# Mutations at the interface of a minibinder with an aldehyde-activating protein

The target is the aldehyde-activating protein from Sphingomonadales.

Target sequence: MAHGAGCLCGAVRISIDAEPMAARMCWCRLCQYLGGGTGTVNVCFPADKVETQGEVRWHESVADSGNRMRRGFCPQCGTPLFSLAESRPHLLFIRAGALDDPGLIGPQAVIWTSTAPDWAHIDPDLPHYPAQIPPVS

Starting binder sequence: GERERRFVKNAVIMEIFQIFEAEGDFDPMPDAREMLSHMSLKELEELLAELQSMSAEEGLREVKRLVAEFLRRQAAAARQ

Predicted starting complex, target first:
């Protein structure tokens, strides 16, 4: 099924021709800068199934995991839209709050719980990972 | 209980996602999630332990095998 996303002001529209693969909430410090008092919930889609209209501006940084990251946002209204790791260019994460239906999929795990502030509520019914989910061998 | 089942199901989803990420093949992911929604707590616990003991290549093959079997069962049930 097709899904939609976009920024607050409407300058960026996103069409998604895939079902979400997974969703997780991240409490790393970089995600906290984006969340304004929370981490971010990030929904994974195949990058080649996501089309964007409008200008997306990208900020490049190194995540707490050590991965080189690109984070896309609307330059007109500031809405955070995308995250991708340069090592995984076939995966695109869309911020759940940018989805036309933010209830499409809820987080299935919480990562980087070790950097969450003491006041953060972290759902005890989800798997928690203190940092990145360990890689498989 | 249902809380425990959902917890373990989500852990299996994360394990499968890591396997697919390592192997670069995500096509089975929506069917895998549907398959997991039909599994008991015991089945989910057993699958989690199995996948954690496998290499990414072995895990990918196993998940694909299980998904194919699940889809065959769903197709057979729909014909009834």
């Amino acid at each position: 099924m097709a899904h939609g996303a976009g920024c607050l002001c409407g300058a960026v529209r996103i069409s998604i021709d895939a079902e979400p693969m997974a969703a997780r909430m991240c409490w790393c410090r970089l995600c906290q800068y984006l969340g304004g008092g929370t981490g971010t919930v990030n929904v994974c889609f195949p990058a080649d199934k996501v089309e964007t209209q409008g200008e997306v501006r990208w900020h490049e940084s190194v995540a707490d995991s050590g991965n080189r990251m690109r984070r896309g946002f609307c330059p007109q209204c500031g809405t955070p839209l995308f995250s991708l790791a340069e090592s995984r260019p076939h995966l695109l994460f869309i911020r759940a709050g940018a989805l036309d239906d933010p209830g499409l999929i809820g987080p299935q795990a919480v990562i980087w719980t070790s950097t969450a502030p003491d006041w953060a509520h972290i759902d005890p019914d989800l798997p928690h990972y203190p940092a990145q989910i360990p890689p498989v061998s | 209980g249902e809380r425990e089942r959902r917890f373990v199901k989500n852990a299996v989803i994360m394990e499968i996602f890591q396997i697919f990420e390592a192997e670069g093949d995500f096509d089975p992911m929506p069917d895998a999630r549907e398959m997991l929604s039909h599994m008991s707590l015991k089945e989910l616990e057993e699958l989690l332990a199995e996948l954690q003991s496998m290499s990414a290549e072995e895990g990918l093959r196993e998940v694909k095998r299980l998904v194919a079997e699940f889809l065959r069962r769903q197709a057979a049930a729909a014909r009834q």

Every structure and binding outcome described here is a computational prediction, not a measurement.

1. The first mutant, E21D, shortens binder Glu21, which forms a salt bridge from helix 1 to target Arg88. It is predicted to bind better and becomes the working design. Asp21 keeps the bridge, and binder Met14 gains contact with target Tyr129. The shorter acid may hold the charge pair with less flexibility.

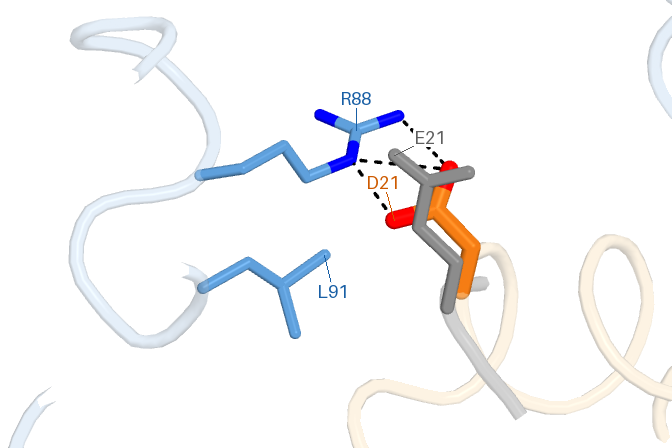
E21D beside target Arg88 and Leu91, with the old side chain gray, the new one orange and target residues blue. Here and below, any dashes link polar atoms that lie close in one sampled model; some don't hold up in repeat predictions, and the text doesn't count them.

2. R33I replaces Arg33 in binder helix 2, which hydrogen bonds to the backbone of target Pro20. Predicted binding is about the same, so Arg33 stays. Ile33 only grazes target Pro20 and Met21, suggesting that the hydrogen bond contributes little.

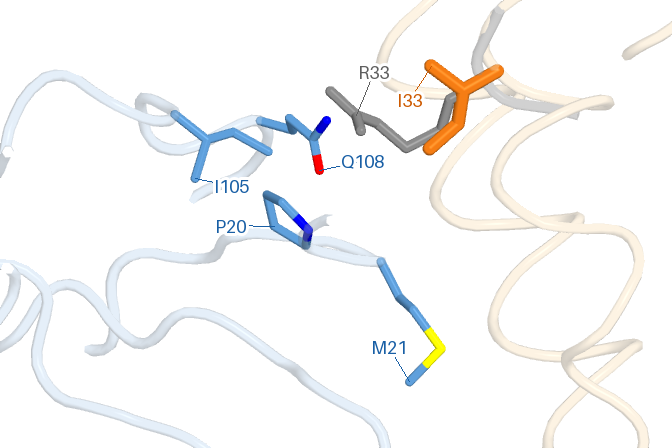
R33I with target Pro20, Met21, Ile105 and Gln108.

3. R3S, R6K, F7R and M29Q come together. In binder helix 1, Arg3 pairs with target Asp125, Arg6 brushes it, and Phe7 lies against target Asp125, Leu126 and Pro127; Met29 in helix 2 touches target Met21. The mutant scores far below the working design. It cannot be placed reliably on the target, and no single mutation can be blamed.

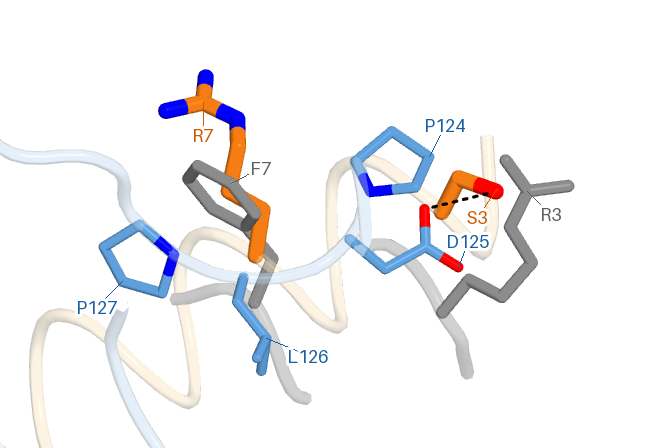
F7R and R3S by the target loop from Pro124 to Pro127.

4. M29F puts an aromatic ring where the binder's flexible Met29 meets target Met21. Predicted binding is much weaker, and the mutant is set aside. No dependable arrangement of the complex emerges, so contacts cannot explain the loss.

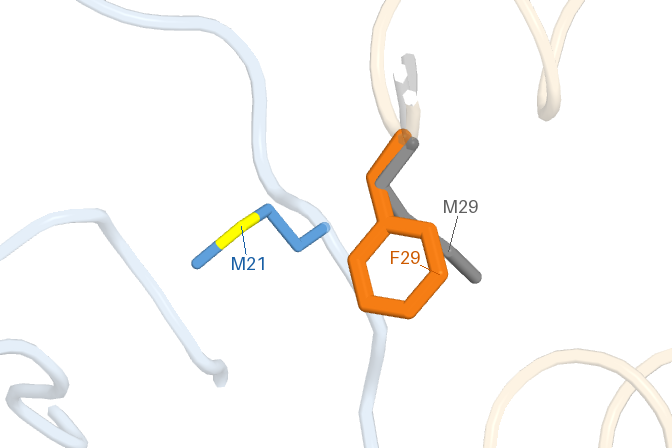
M29F, overlaid on the working design's pose, beside target Met21.

5. In binder helix 4, A56V enlarges an alanine resting on target Val136. The mutation is predicted to destabilize the complex. Val56 still touches Val136, so the cost may lie in fitting a branched side chain, which helices tolerate less well than alanine.

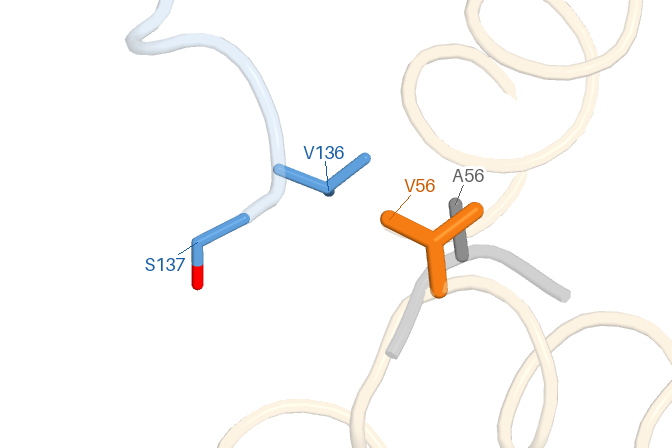
A56V with target Val136 and Ser137.

6. F7Q substitutes a polar amide for the binder ring that covers target Asp125, Leu126 and Pro127. This mutant is predicted to bind worse. Gln7 reaches only Asp125, and binder Ile19 loses contact with target Val136. The target's leucine and proline probably need a broad nonpolar partner.

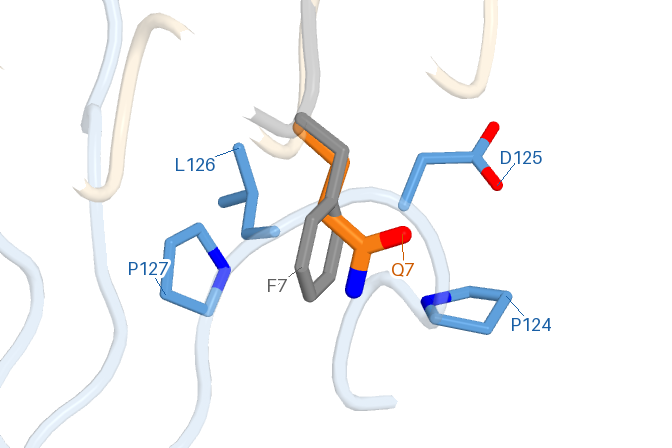
F7Q opposite target Asp125, Leu126 and Pro127.

7. The next mutant combines E15Q, F26W, P28I and M29F. Binder Glu15 skims target Val136, the loop residue Phe26 sits against target Met21, His90 and Leu91, Pro28 has no lasting contact, and Met29 touches target Met21. The combination is predicted to stabilize the complex, and all four mutations are carried forward. Trp26 keeps the old partners and adds a hydrogen bond to His90, Phe29 stays on Met21, and Gln15 and Ile28 remain peripheral. Binder Arg3 and Arg33 gain packing against target Asp125 and Met21, respectively, while binder Met14 leaves target Arg24. The larger indole may help, but its effect is not isolated. Since M29F alone scores far lower, its effect seems to depend on the accompanying mutations.

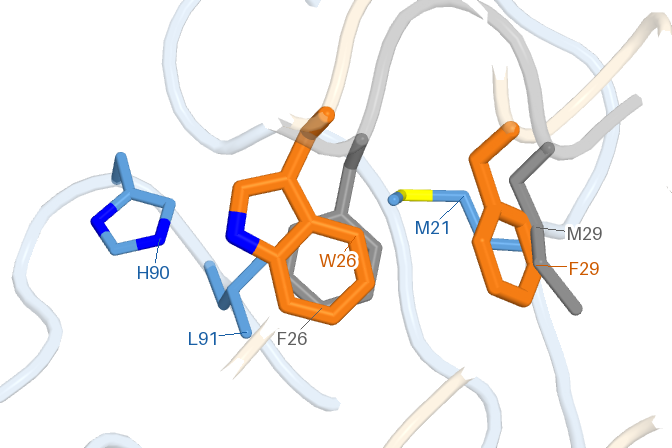
F26W and M29F with target Met21, His90 and Leu91.

8. I13K, F17L, Q18R and F29K alter the middle of the interface. Binder Ile13 touches target Gln108, Phe17 covers target Ala22 and Cys44, Gln18 hydrogen bonds to the backbone of target Ile133 and Pro134, and Phe29 meets target Met21. Predicted binding is far weaker. The binder has no convincing placement, possibly because three new positive charges face a largely nonpolar surface.

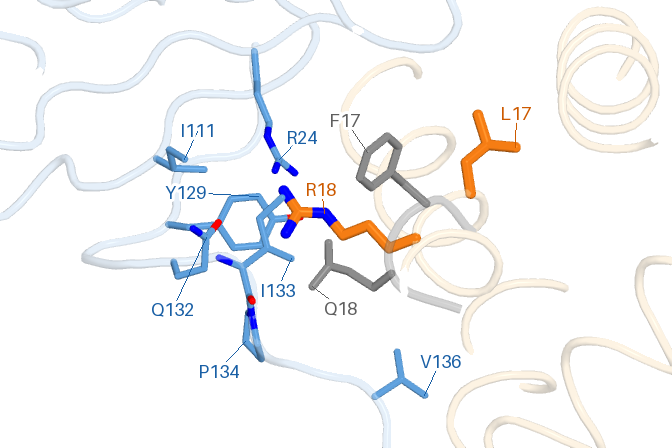
Q18R and F17L, overlaid on the working design's pose, near target Arg24, Ile133 and Pro134.

9. R33L exchanges binder Arg33, which now leans on target Met21 and hydrogen bonds to the backbone of Pro20 and Met21. The mutant scores above the working design and replaces it. Leu33 keeps only the packing against Met21, suggesting that nonpolar contact suffices here. The contrast with R33I could reflect either side-chain shape or the mutations acquired in between.

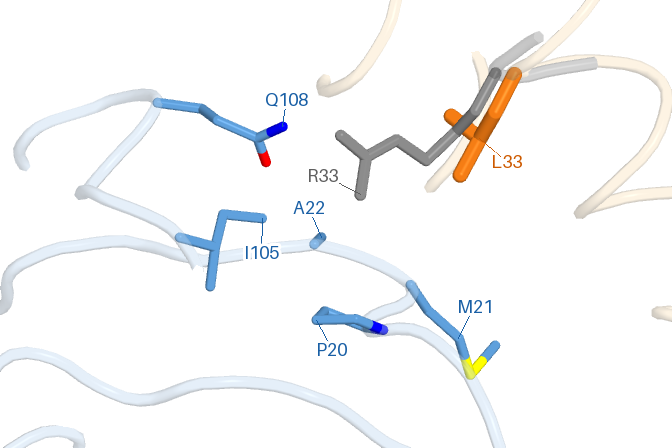
R33L beside target Pro20, Met21 and Ala22.

10. N10H, F17L, Q18M and A22S all lie in binder helix 1. Asn10 contacts target Gln108 and Pro127, Phe17 contacts target Ala22, Cys44 and Leu91, Gln18 bonds to the target backbone, and the binder's own Ala22 grazes target Val136. The mutant is predicted to bind much worse. Its position is uncertain, although losing the ring and the amide's hydrogen bonds is a plausible cause.

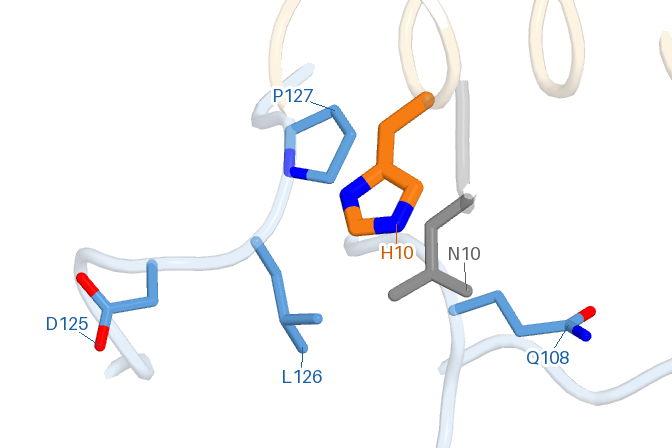
N10H with target Gln108, Asp125, Leu126 and Pro127.

11. M14F, W26G, L33I and E50R are introduced together. Binder Met14 lies among target Ala109, Tyr129 and Ile133, Trp26 and Leu33 share target Met21, and Glu50 in helix 3 makes no persistent contact. The set is predicted to destabilize the complex greatly. No reliable binding mode is found; removing the indole, which also covers target His90 and Leu91, is one possible reason.

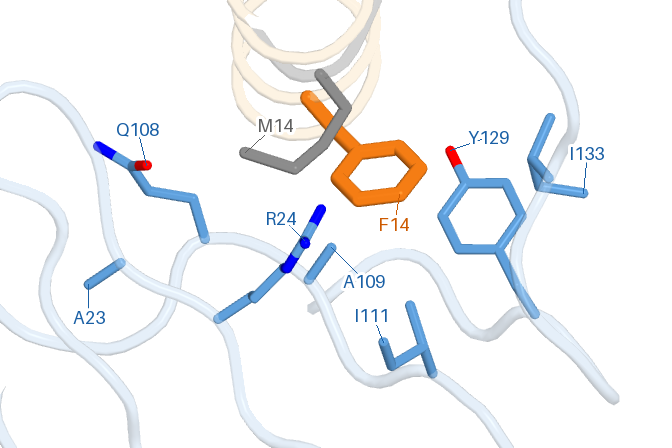
M14F among target Arg24, Ala109, Tyr129 and Ile133.

12. F7M places a flexible nonpolar chain where binder Phe7 meets the target loop from Asp125 to Pro127. It scores far below the working design. The complex is too uncertain to yield contacts, but this result and F7Q together suggest that the flat ring matters beyond its hydrophobicity.

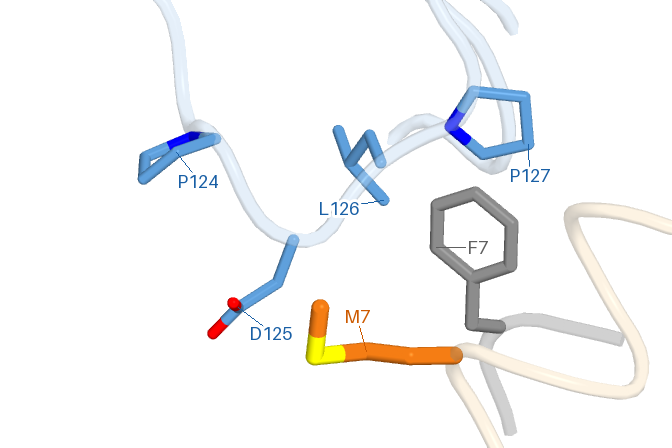
F7M by the target loop from Pro124 to Pro127.

13. Q15E, W26Y, F29M and L33Q change binder Gln15, which skims target Val136, and the three binder residues gathered around target Met21. Predicted binding is weaker. Tyr26 and Met29 keep their predecessors' partners, and Gln33 hydrogen bonds to target Gln108 and the Met21 backbone. Binder Pro30 reaches target Glu19, while binder Ala56 loses its packing on Val136. The new polar contacts may not repay the reduced nonpolar cover.

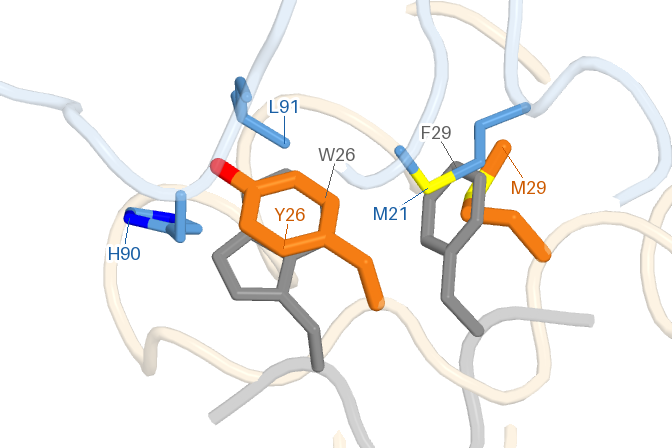
W26Y and F29M with target Met21, His90 and Leu91.

14. This mutant carries A11R, Q15T, F29K and L33M. Binder Ala11 lightly touches target Pro127 and Tyr129, Gln15 brushes target Val136, and Phe29 and Leu33 rest on target Met21. It is predicted to bind far worse. Arg11 reaches Pro127, Thr15 stays marginal, and Lys29 both touches Met21 and bonds to its backbone, but Met33 has no stable contact. Erosion of the nonpolar cluster around Met21 may be responsible.

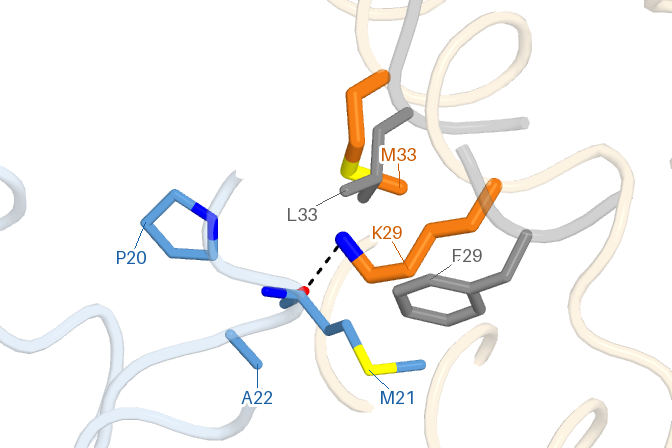
F29K and L33M beside target Pro20, Met21 and Ala22.

15. F17V, A22Q, W26L and F29M remove three binder rings from the target surface spanning Met21, Ala22, Cys44, His90 and Leu91, and enlarge binder Ala22 near target Val136. The mutant scores below the working design. Val17 scarcely reaches target Ala22 and Arg24, whereas Gln22 bonds to the Val136 backbone, Leu26 adds target Pro46, and Met29 keeps Met21. Binder Phe20 and Asp21 also gain contacts with His90 and Leu91, respectively. These additions apparently fail to offset the lost aromatic packing.

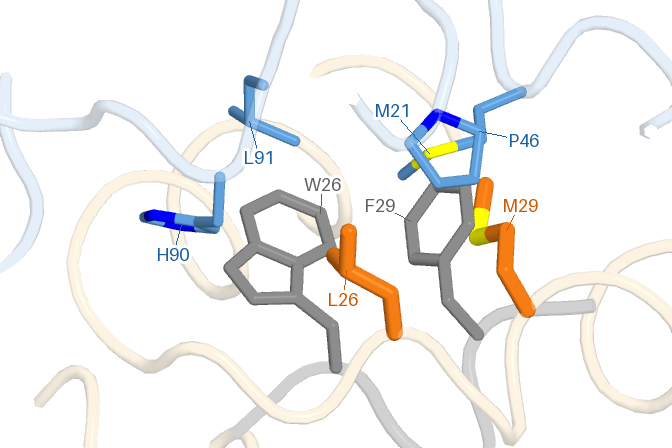
W26L and F29M with target Met21, Pro46, His90 and Leu91.

16. Q18R alone replaces the binder amide that hydrogen bonds to the backbone of target Ile133 and Pro134. It is predicted to destabilize the complex severely. Arg18 retains Ile133 but loses the bond to Pro134 and approaches target Arg88, so charge repulsion probably compounds the loss.

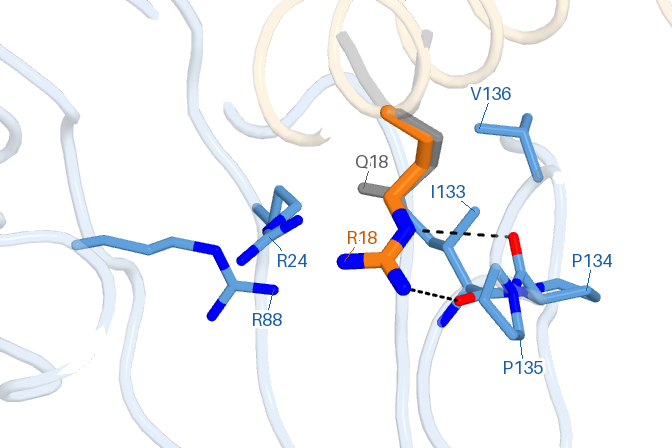
Q18R near target Arg24, Arg88, Ile133 and Pro134.

17. I19W enlarges Ile19 in binder helix 1, which sits against target Val136. Predicted binding is much weaker. Trp19 still meets Val136, but binder Ile13 loses target Gln108, hinting that the added bulk shifts the helix.

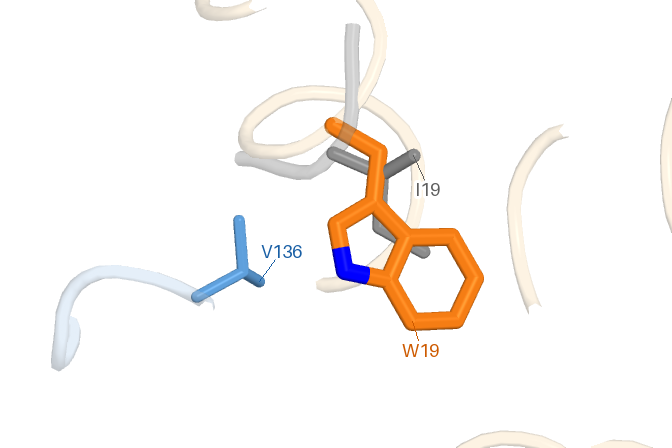
I19W beside target Val136.

18. Q18R returns with A22G, F29Q and A56L. Binder Gln18 bonds to target Ile133 and Pro134, Ala22 grazes target Val136, Phe29 covers target Met21, and Ala56 touches Val136 while sharing a backbone hydrogen bond with target Ser137. The mutant scores far below the working design. Arg18 lies against target Ile133 and Pro135, and Leu56 against Val136, both without the former hydrogen bonds. Gln29 keeps Met21, binder Gly22 and Ile19 lose Val136, and binder Phe17 gains target Phe93. Given its effect alone, Q18R could account for much of the decline.

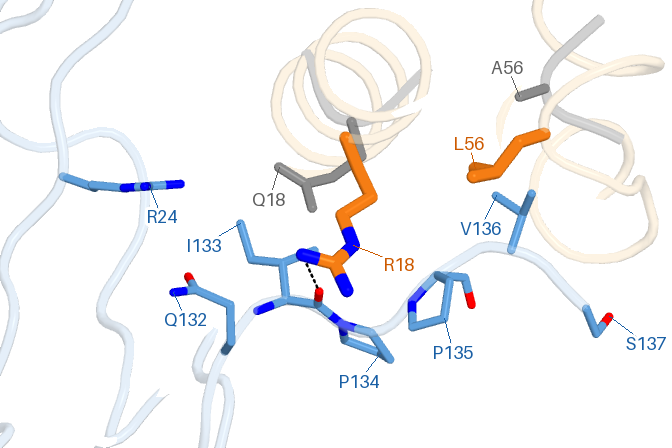
Q18R and A56L along the target segment from Gln132 to Ser137.

19. N10H introduces an imidazole where binder Asn10 meets target Gln108 and Pro127. The mutant is predicted to bind worse, so Asn10 is retained. His10 has the same partners, and the contacts leave the difference unexplained.

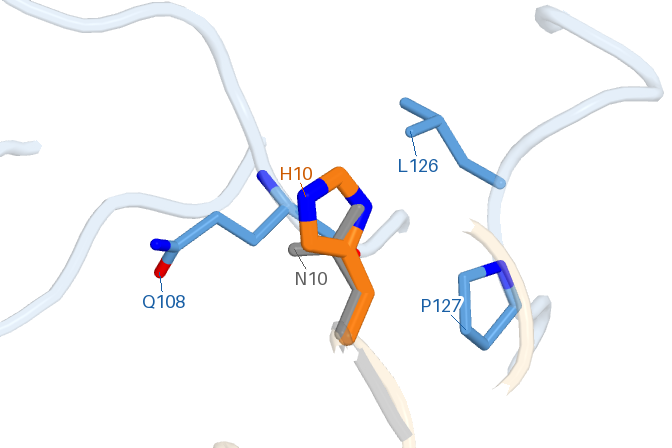
N10H with target Gln108, Leu126 and Pro127.

The best design is mutant 9, which carries E15Q, E21D, F26W, P28I, M29F and R33L. It is predicted to bind far better than the starting design, with a confidently modelled interface.

Final binder sequence: GERERRFVKNAVIMQIFQIFDAEGDWDIFPDALEMLSHMSLKELEELLAELQSMSAEEGLREVKRLVAEFLRRQAAAARQ

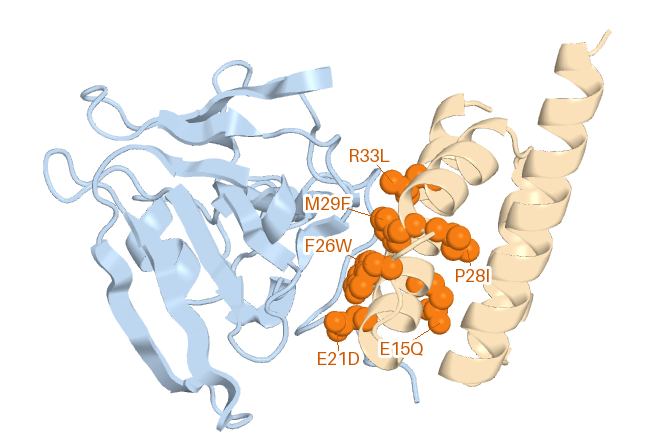
The final complex, with the target pale blue, the binder pale orange and side chains that differ from the start as orange spheres.

The predictions favor a binder whose first helix carries most of the interface. They prefer phenylalanine at position 7 against target Leu126 and Pro127, asparagine at 10, glutamine at 18 for the backbone of target Ile133 and Pro134, and aspartate at 21 for target Arg88. Binder Ile13, Met14 and Phe17 supply nonpolar packing between these points, although they are mutated only in combination.

Around target Met21, the predictions favor a nonpolar cluster of binder Trp26, Phe29 and Leu33. Only the leucine's benefit is isolated, and Phe29 is unfavorable when introduced alone. Near target Val136, binder Ile19 and Ala56 are preferred to the larger replacements tried. The changes to avoid, by these predictions, are positive charge at position 18, extra bulk beside Val136, and the exchange of aromatic or nonpolar packing for smaller or polar side chains, even when new hydrogen bonds appear.